Target, the transposon Tn10 TetD protein: MDWIERLNEAIRYIEENLTGEIEYEKLGQIACCSAYHFQRMFAYIASMPLSEYIRKRKMSLAAVDLQGNDAKIIDVAAKYGYASPTAFNRAFQSVHGVNPSSVKSEGIAIKSFPPITIKITVKDLLIKVK

Starting nanobody (both chains are numbered sequentially): DVQLVESGGGLVQPGGSLRLSCAYSGSTSGIYAMDWYRQAPGKERELVAGITLGDDPAADSTNYADSVKGRFTISRDSAKNTVYLQMNSLKPEDTAVYYCNANRMYRGRSYDYWGQGTQVTVSS

All structures and binding effects reported here, however plausible, are predictions rather than measurements.

## Design 1: A33->N/R107->T

In the starting binder, A33 of CDR1 rests against target R40, while R107 of CDR3 makes no lasting contact. The predicted verdict on A33->N/R107->T is neutral. The binder adopts a different pose, with N33 hydrogen-bonded to target R90 and T107 to target E21, and the backbone of T107 paired with that of target I22. These polar contacts seem to offer an alternative arrangement with no net gain, so the starting sequence remains the working design.

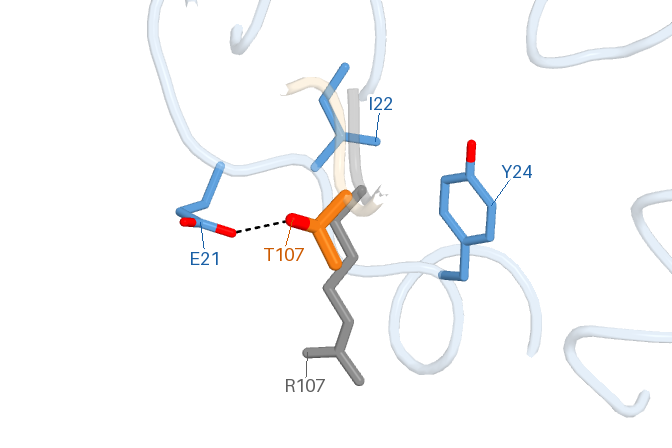
R107->T near target E21, I22 and Y24, with the old binder laid onto the new pose (old side chain gray, new one orange, target residues blue). Only one of the repeated predictions is pictured each time, with dashes for its possible hydrogen bonds; the discussion ignores those that don't recur across predictions.

## Design 2: D35->T

Binder D35, in CDR1, forms a hydrogen bond with target Y36 and a salt bridge with target R40. After D35->T, the binder is predicted to bind more tightly. Threonine keeps the bond to Y36 but gives up the salt bridge. R40 also loses its hydrogen bonds to binder T52 and the I51 backbone, pairing instead with binder N103, while T52 settles against Y36. This rearrangement may suit the interface better than the original charge pair. D35->T enters the working design.

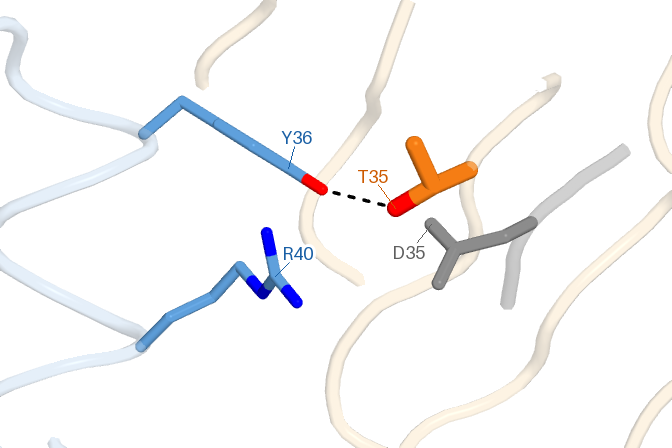
D35->T beside target Y36 and R40.

## Design 3: G54->Y

G54, in the binder's CDR2, only grazes target S51. In the presence of G54->Y, predicted binding is greatly diminished. No reliable pose emerges, so there are no contacts to explain the loss. The loop, as it stands in this design, may be unable to position a large ring. The mutation is set aside.

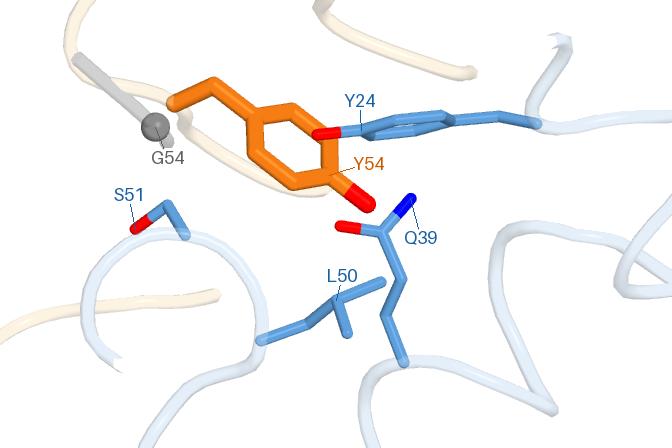
G54->Y superposed on the earlier pose, with target Y24, Q39, L50 and S51.

## Design 4: T52->V

Binder T52, also in CDR2, lies against target Y36 and Q39. The T52->V variant is expected to bind less tightly than the working design. Its placement on the target is uncertain. Valine has nearly the shape of threonine but a methyl in place of the hydroxyl, and a wholly nonpolar branch may sit poorly beside these polar groups. T52 stays.

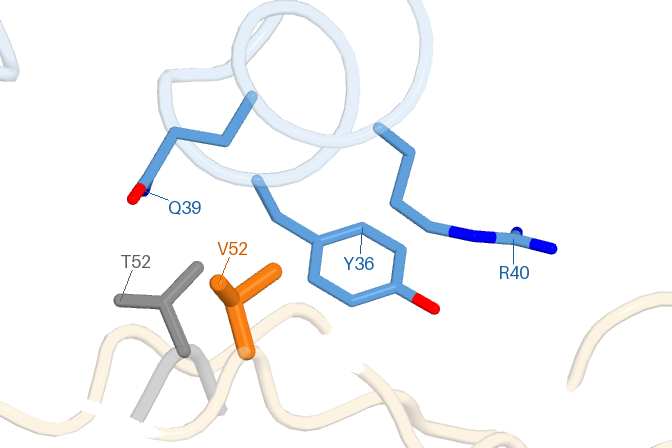
T52->V beside target Y36, Q39 and R40.

## Design 5: T52->G

This mutation removes the side chain through which binder T52 meets target Y36 and Q39. In the model, the T52->G variant engages the target more strongly than the working design does. Glycine itself makes little contact, but the backbone of binder L53 now hydrogen-bonds to Q39, and framework S61 bonds to the backbone of Y36. Losing the branched side chain probably lets the loop fit more closely. T52->G is carried forward alongside D35->T.

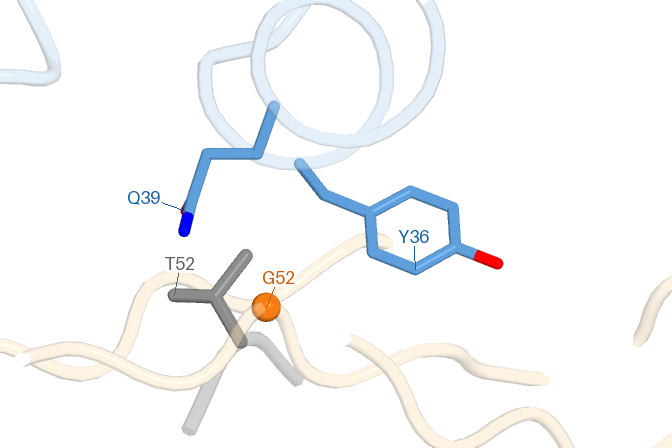
T52->G beside target Y36 and Q39.

## Design 6: G52->T/N103->Q

Binder G52 lightly touches target Y36 and Q39, and N103, in CDR3, hydrogen-bonds to target R40. The predicted verdict on G52->T/N103->Q is strongly detrimental. The variant has no dependable pose. Restoring threonine reverses the preceding gain, and the longer glutamine may misplace the amide that meets R40, but this pair does not separate the two effects. Neither mutation is kept.

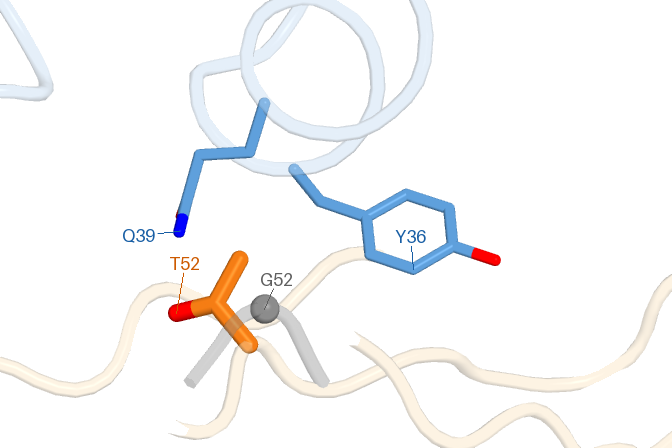
G52->T superposed on the earlier pose, with target Y36 and Q39.

## Design 7: G50->N/G54->S

These CDR2 glycines make only glancing contact, G50 with target Y36 and G54 with target Q39. After G50->N/G54->S, the binder is expected to bind far more loosely. It cannot be placed with confidence. Asparagine might crowd Y36, or either substitution might alter the loop's shape, and the responsible mutation is not identifiable. The working design is unchanged.

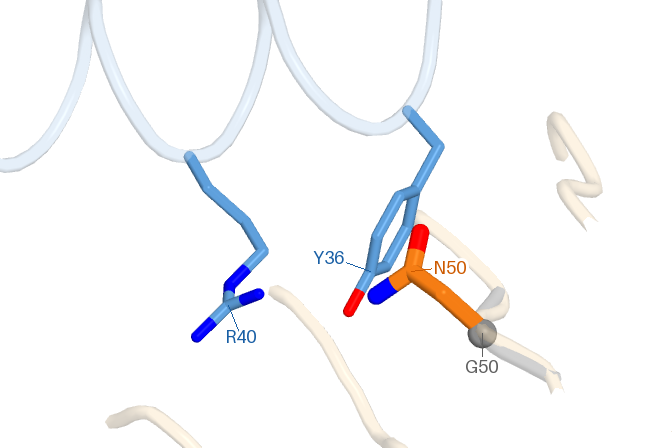
G50->N superposed on the earlier pose, with target Y36 and R40.

## Design 8: Y32->W/G54->Y

Binder Y32, in CDR1, lies against target R40, A43 and P49, while G54 just brushes target Q39. In the presence of Y32->W/G54->Y, modelled binding is greatly enhanced. W32 covers the same residues as the tyrosine did, and Y54 reaches target Y24, Q39, L50 and S51. Binder A59 gains packing against Y24, and S61 against Y36. In exchange, binder A33 leaves R40, and T35 and S61 lose their hydrogen bonds to Y36.

The larger aromatic side chains plausibly bury more of the target's surface. G54->Y alone is unfavorable in design 3, so its effect here may depend on G52, W32 or both, and neither new mutation can take sole credit. Both join the working design.

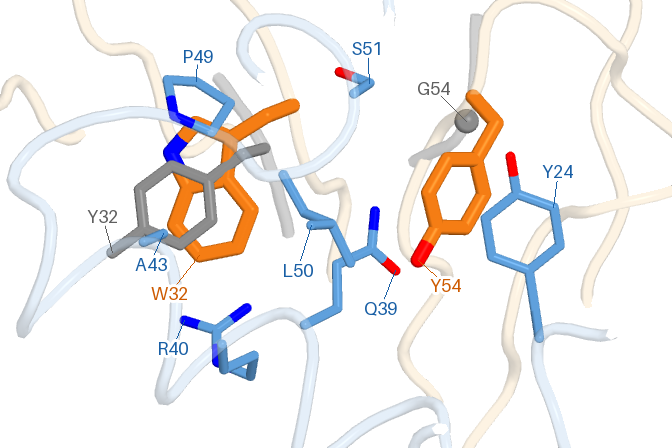
Y32->W/G54->Y among target Y24, Q39, R40, A43, P49, L50 and S51.

## Design 9: T35->D

Binder T35 now has only marginal contact with target Y36 and R40, and this mutation restores the starting aspartate. The T35->D variant is predicted to bind much less tightly than the working design. No convincing pose is found. As in design 2, threonine is preferred, possibly because a carboxylate here competes with binder N103 for R40. T35 is retained.

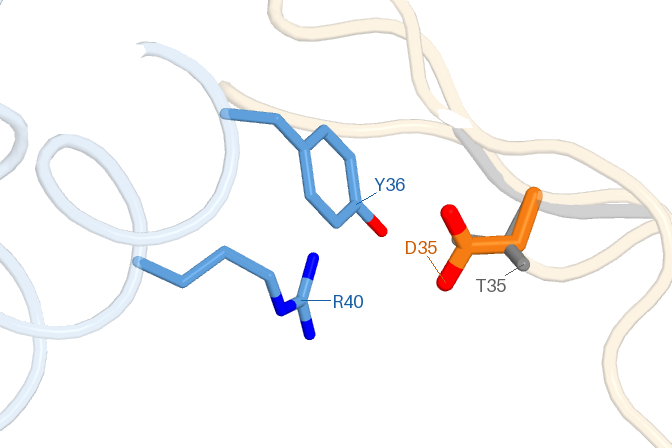
T35->D superposed on the earlier pose, with target Y36 and R40.

## Design 10: G52->V

Binder G52 sits at the edge of contact with target Y36 and Q39. The G52->V variant is computed to engage the target far more weakly than the working design does. Its pose is unresolved. Together with the earlier preference for glycine over threonine, this suggests that a branched side chain obstructs the close approach of CDR2. Glycine stays.

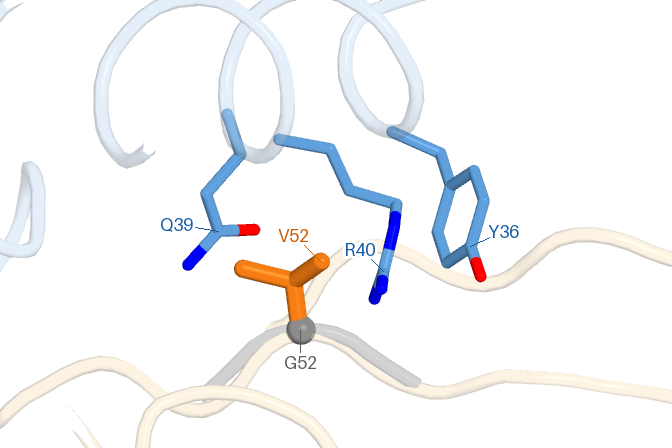
G52->V superposed on the earlier pose, with target Y36, Q39 and R40.

## Design 11: N103->Q

Binder N103 hydrogen-bonds to target R40, and glutamine offers the same amide one methylene farther out. The predicted verdict on N103->Q alone is strongly detrimental. The model settles on no clear pose. Because the functional group is unchanged, the loss probably reflects reach and geometry, with the shorter asparagine better placed to meet R40. The mutation is dropped.

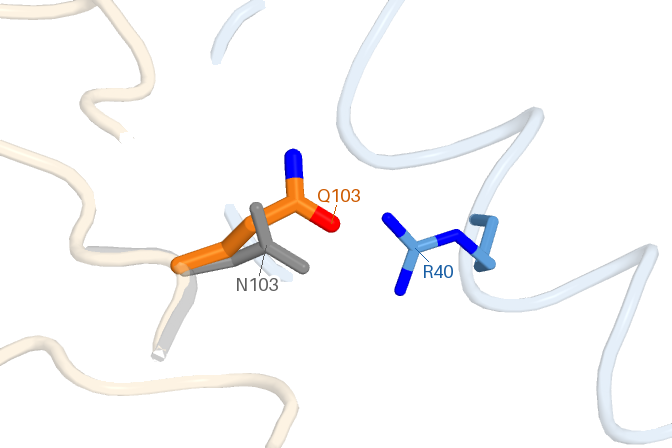
N103->Q superposed on the earlier pose, with target R40.

## Design 12: N103->I/M105->V

In the binder's CDR3, N103 bonds to target R40, and M105 lies across target A43, S47, M48 and P49. After N103->I/M105->V, the binder is predicted to bind far more loosely. No trustworthy pose results. Isoleucine cannot accept a hydrogen bond from R40, and valine lacks methionine's reach, so either or both could be responsible. Neither is adopted.

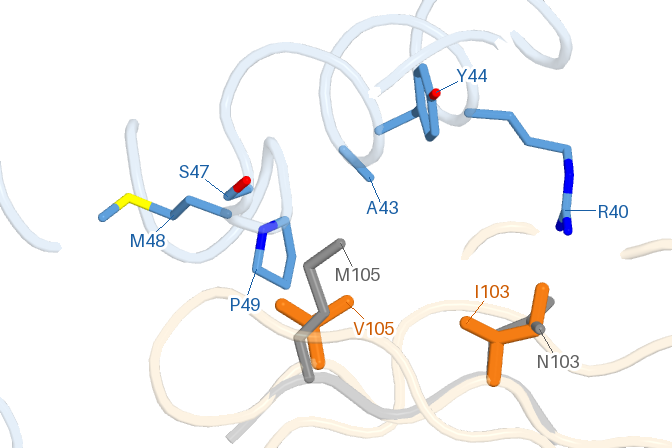
N103->I/M105->V superposed on the earlier pose, with target R40, A43, Y44, S47, M48 and P49.

## Design 13: M105->L

Here only binder M105 changes, its hydrophobic contact with target A43, S47, M48 and P49 passing to a branched residue of similar size. In the presence of M105->L, computed binding is greatly diminished. Leucine still meets S47, M48 and P49 but loses A43. The pose shifts, and binder S61 comes away from target A35. Hydrophobicity alone seems insufficient, and the long, flexible methionine probably follows this surface better. M105 remains.

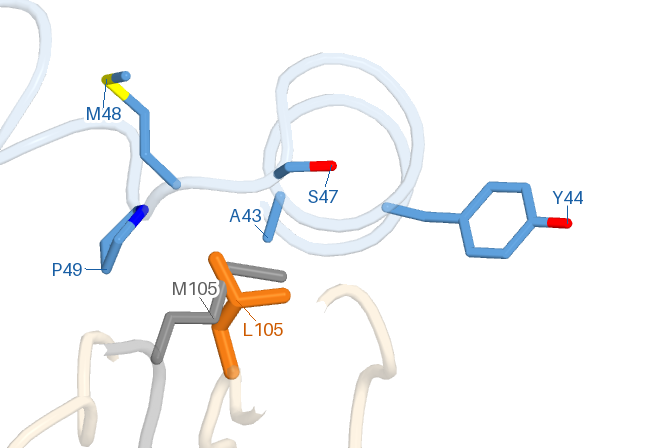
M105->L beside target A43, Y44, S47, M48 and P49.

## Design 14: N103->V

This mutation exchanges the amide of binder N103, a hydrogen-bond partner of target R40, for a compact nonpolar group. The N103->V variant is expected to bind much less tightly than the working design. Its position on the target is undetermined. Valine presumably leaves the charged end of R40 without a polar partner here. Given the glutamine result, the site seems to need both polarity and the appropriate length. N103 is kept.

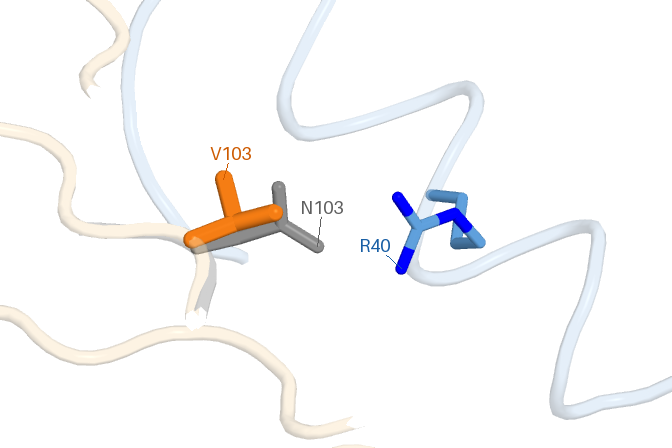
N103->V superposed on the earlier pose, with target R40.

## Design 15: G52->V/N103->Q

Binder G52 skims target Y36 and Q39, while N103 bonds to target R40. The G52->V/N103->Q variant is predicted to engage the target far more weakly than the working design does. It yields no credible pose. Each mutation is strongly unfavorable alone, and nothing suggests that one compensates for the other. The working design stands.

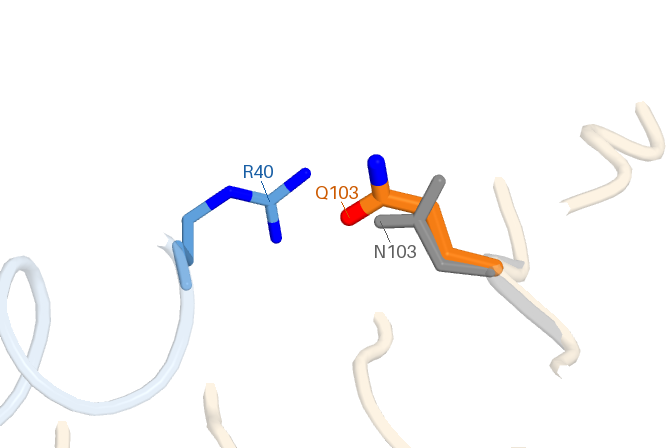
N103->Q superposed on the earlier pose, with target R40.

## Design 16: D55->L

Binder D55, in CDR2, forms a salt bridge with target R55 and a hydrogen bond with target Y82. The predicted verdict on D55->L is strongly detrimental. No pose is well supported. Leucine is similar in shape to aspartate but can form neither interaction, which suggests that the carboxylate helps anchor the loop. D55 is retained.

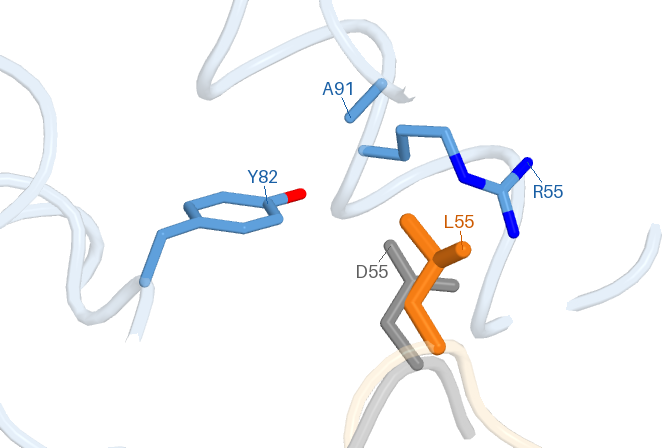
D55->L superposed on the earlier pose, with target R55, Y82 and A91.

## Design 17: T35->D/N103->Q

Binder T35 makes slight contact with target Y36 and R40, and N103 hydrogen-bonds to R40. After T35->D/N103->Q, the binder is expected to bind more loosely. D35 regains its hydrogen bond to Y36 and its salt bridge with R40, while Q103 scarcely reaches R40. Binder W32 gains packing and a backbone hydrogen bond with target Q39, but binder L53 and S61 lose their bonds to that residue.

The loss is smaller than for either mutation alone. This fits the idea that positions 35 and 103 compete for R40, with aspartate taking over once asparagine is gone. The pair is not carried forward.

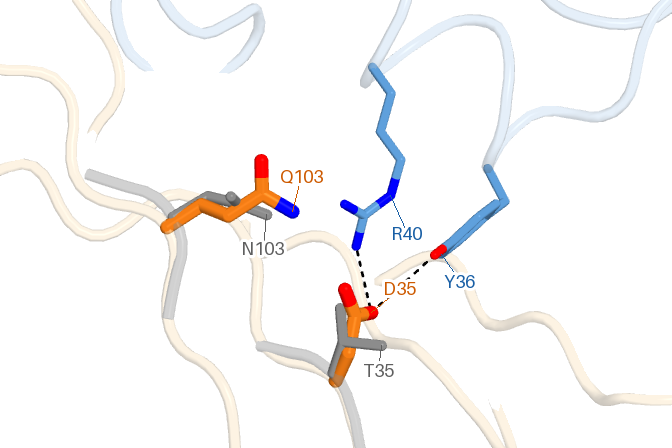
T35->D/N103->Q beside target Y36 and R40.

## Design 18: I51->R/G52->V

In the binder's CDR2, I51 has only faint contact with target Y36, as does G52 with Y36 and Q39. In the presence of I51->R/G52->V, predicted binding is greatly diminished. The pose is again uncertain. G52->V alone produces a large loss, so the effect of arginine cannot be read from this pair. Neither mutation is kept.

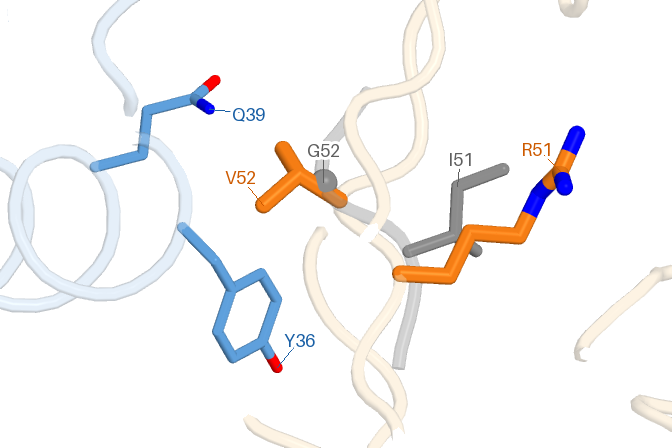
I51->R/G52->V beside target Y36 and Q39.

## Final design and target preferences

The best design overall is design 8, which carries Y32->W/D35->T/T52->G/G54->Y. It has a confidently modelled interface and is predicted to bind far more tightly than the starting nanobody.

Final sequence: DVQLVESGGGLVQPGGSLRLSCAYSGSTSGIWAMTWYRQAPGKERELVAGIGLYDDPAADSTNYADSVKGRFTISRDSAKNTVYLQMNSLKPEDTAVYYCNANRMYRGRSYDYWGQGTQVTVSS

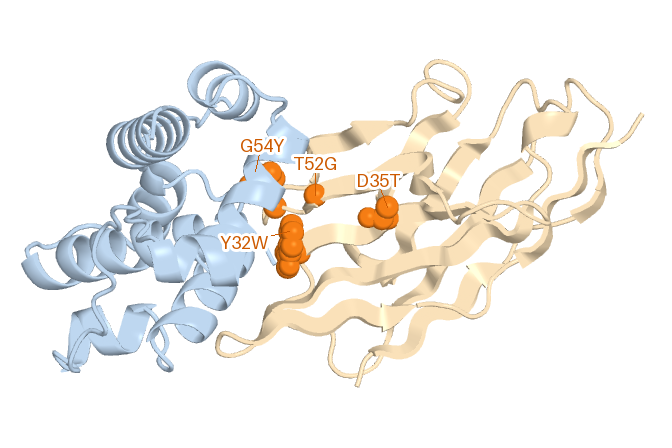
The whole final complex, with the target in pale blue, the binder in pale orange and side chains that differ from the start as orange spheres.

The predictions favor a binder that covers the target's largely helical surface with aromatic and flexible hydrophobic side chains. Binder W32 lies on target R40, A43 and P49, and Y54 on target Y24, Q39, L50 and S51, although these two are supported only as a pair and in the presence of G52. Methionine at binder position 105 spans target A43, S47, M48 and P49, where leucine is a poor substitute.

The favored polar contacts are specific. Target R40 prefers asparagine at binder position 103 with neutral threonine at 35, while target R55 and Y82 pair with aspartate at 55. Glycine at binder position 52 appears to let the L53 backbone bond to target Q39. Framework S61 also bonds to Q39 and rests on target A35 and Y36, with binder N63 against Y36 and A59 against target Y24.

The predictions argue against branched side chains at binder positions 52 and 105, a longer or nonpolar residue at 103, and a hydrophobic replacement for D55. They also disfavor aspartate at 35, even where it forms a salt bridge with target R40.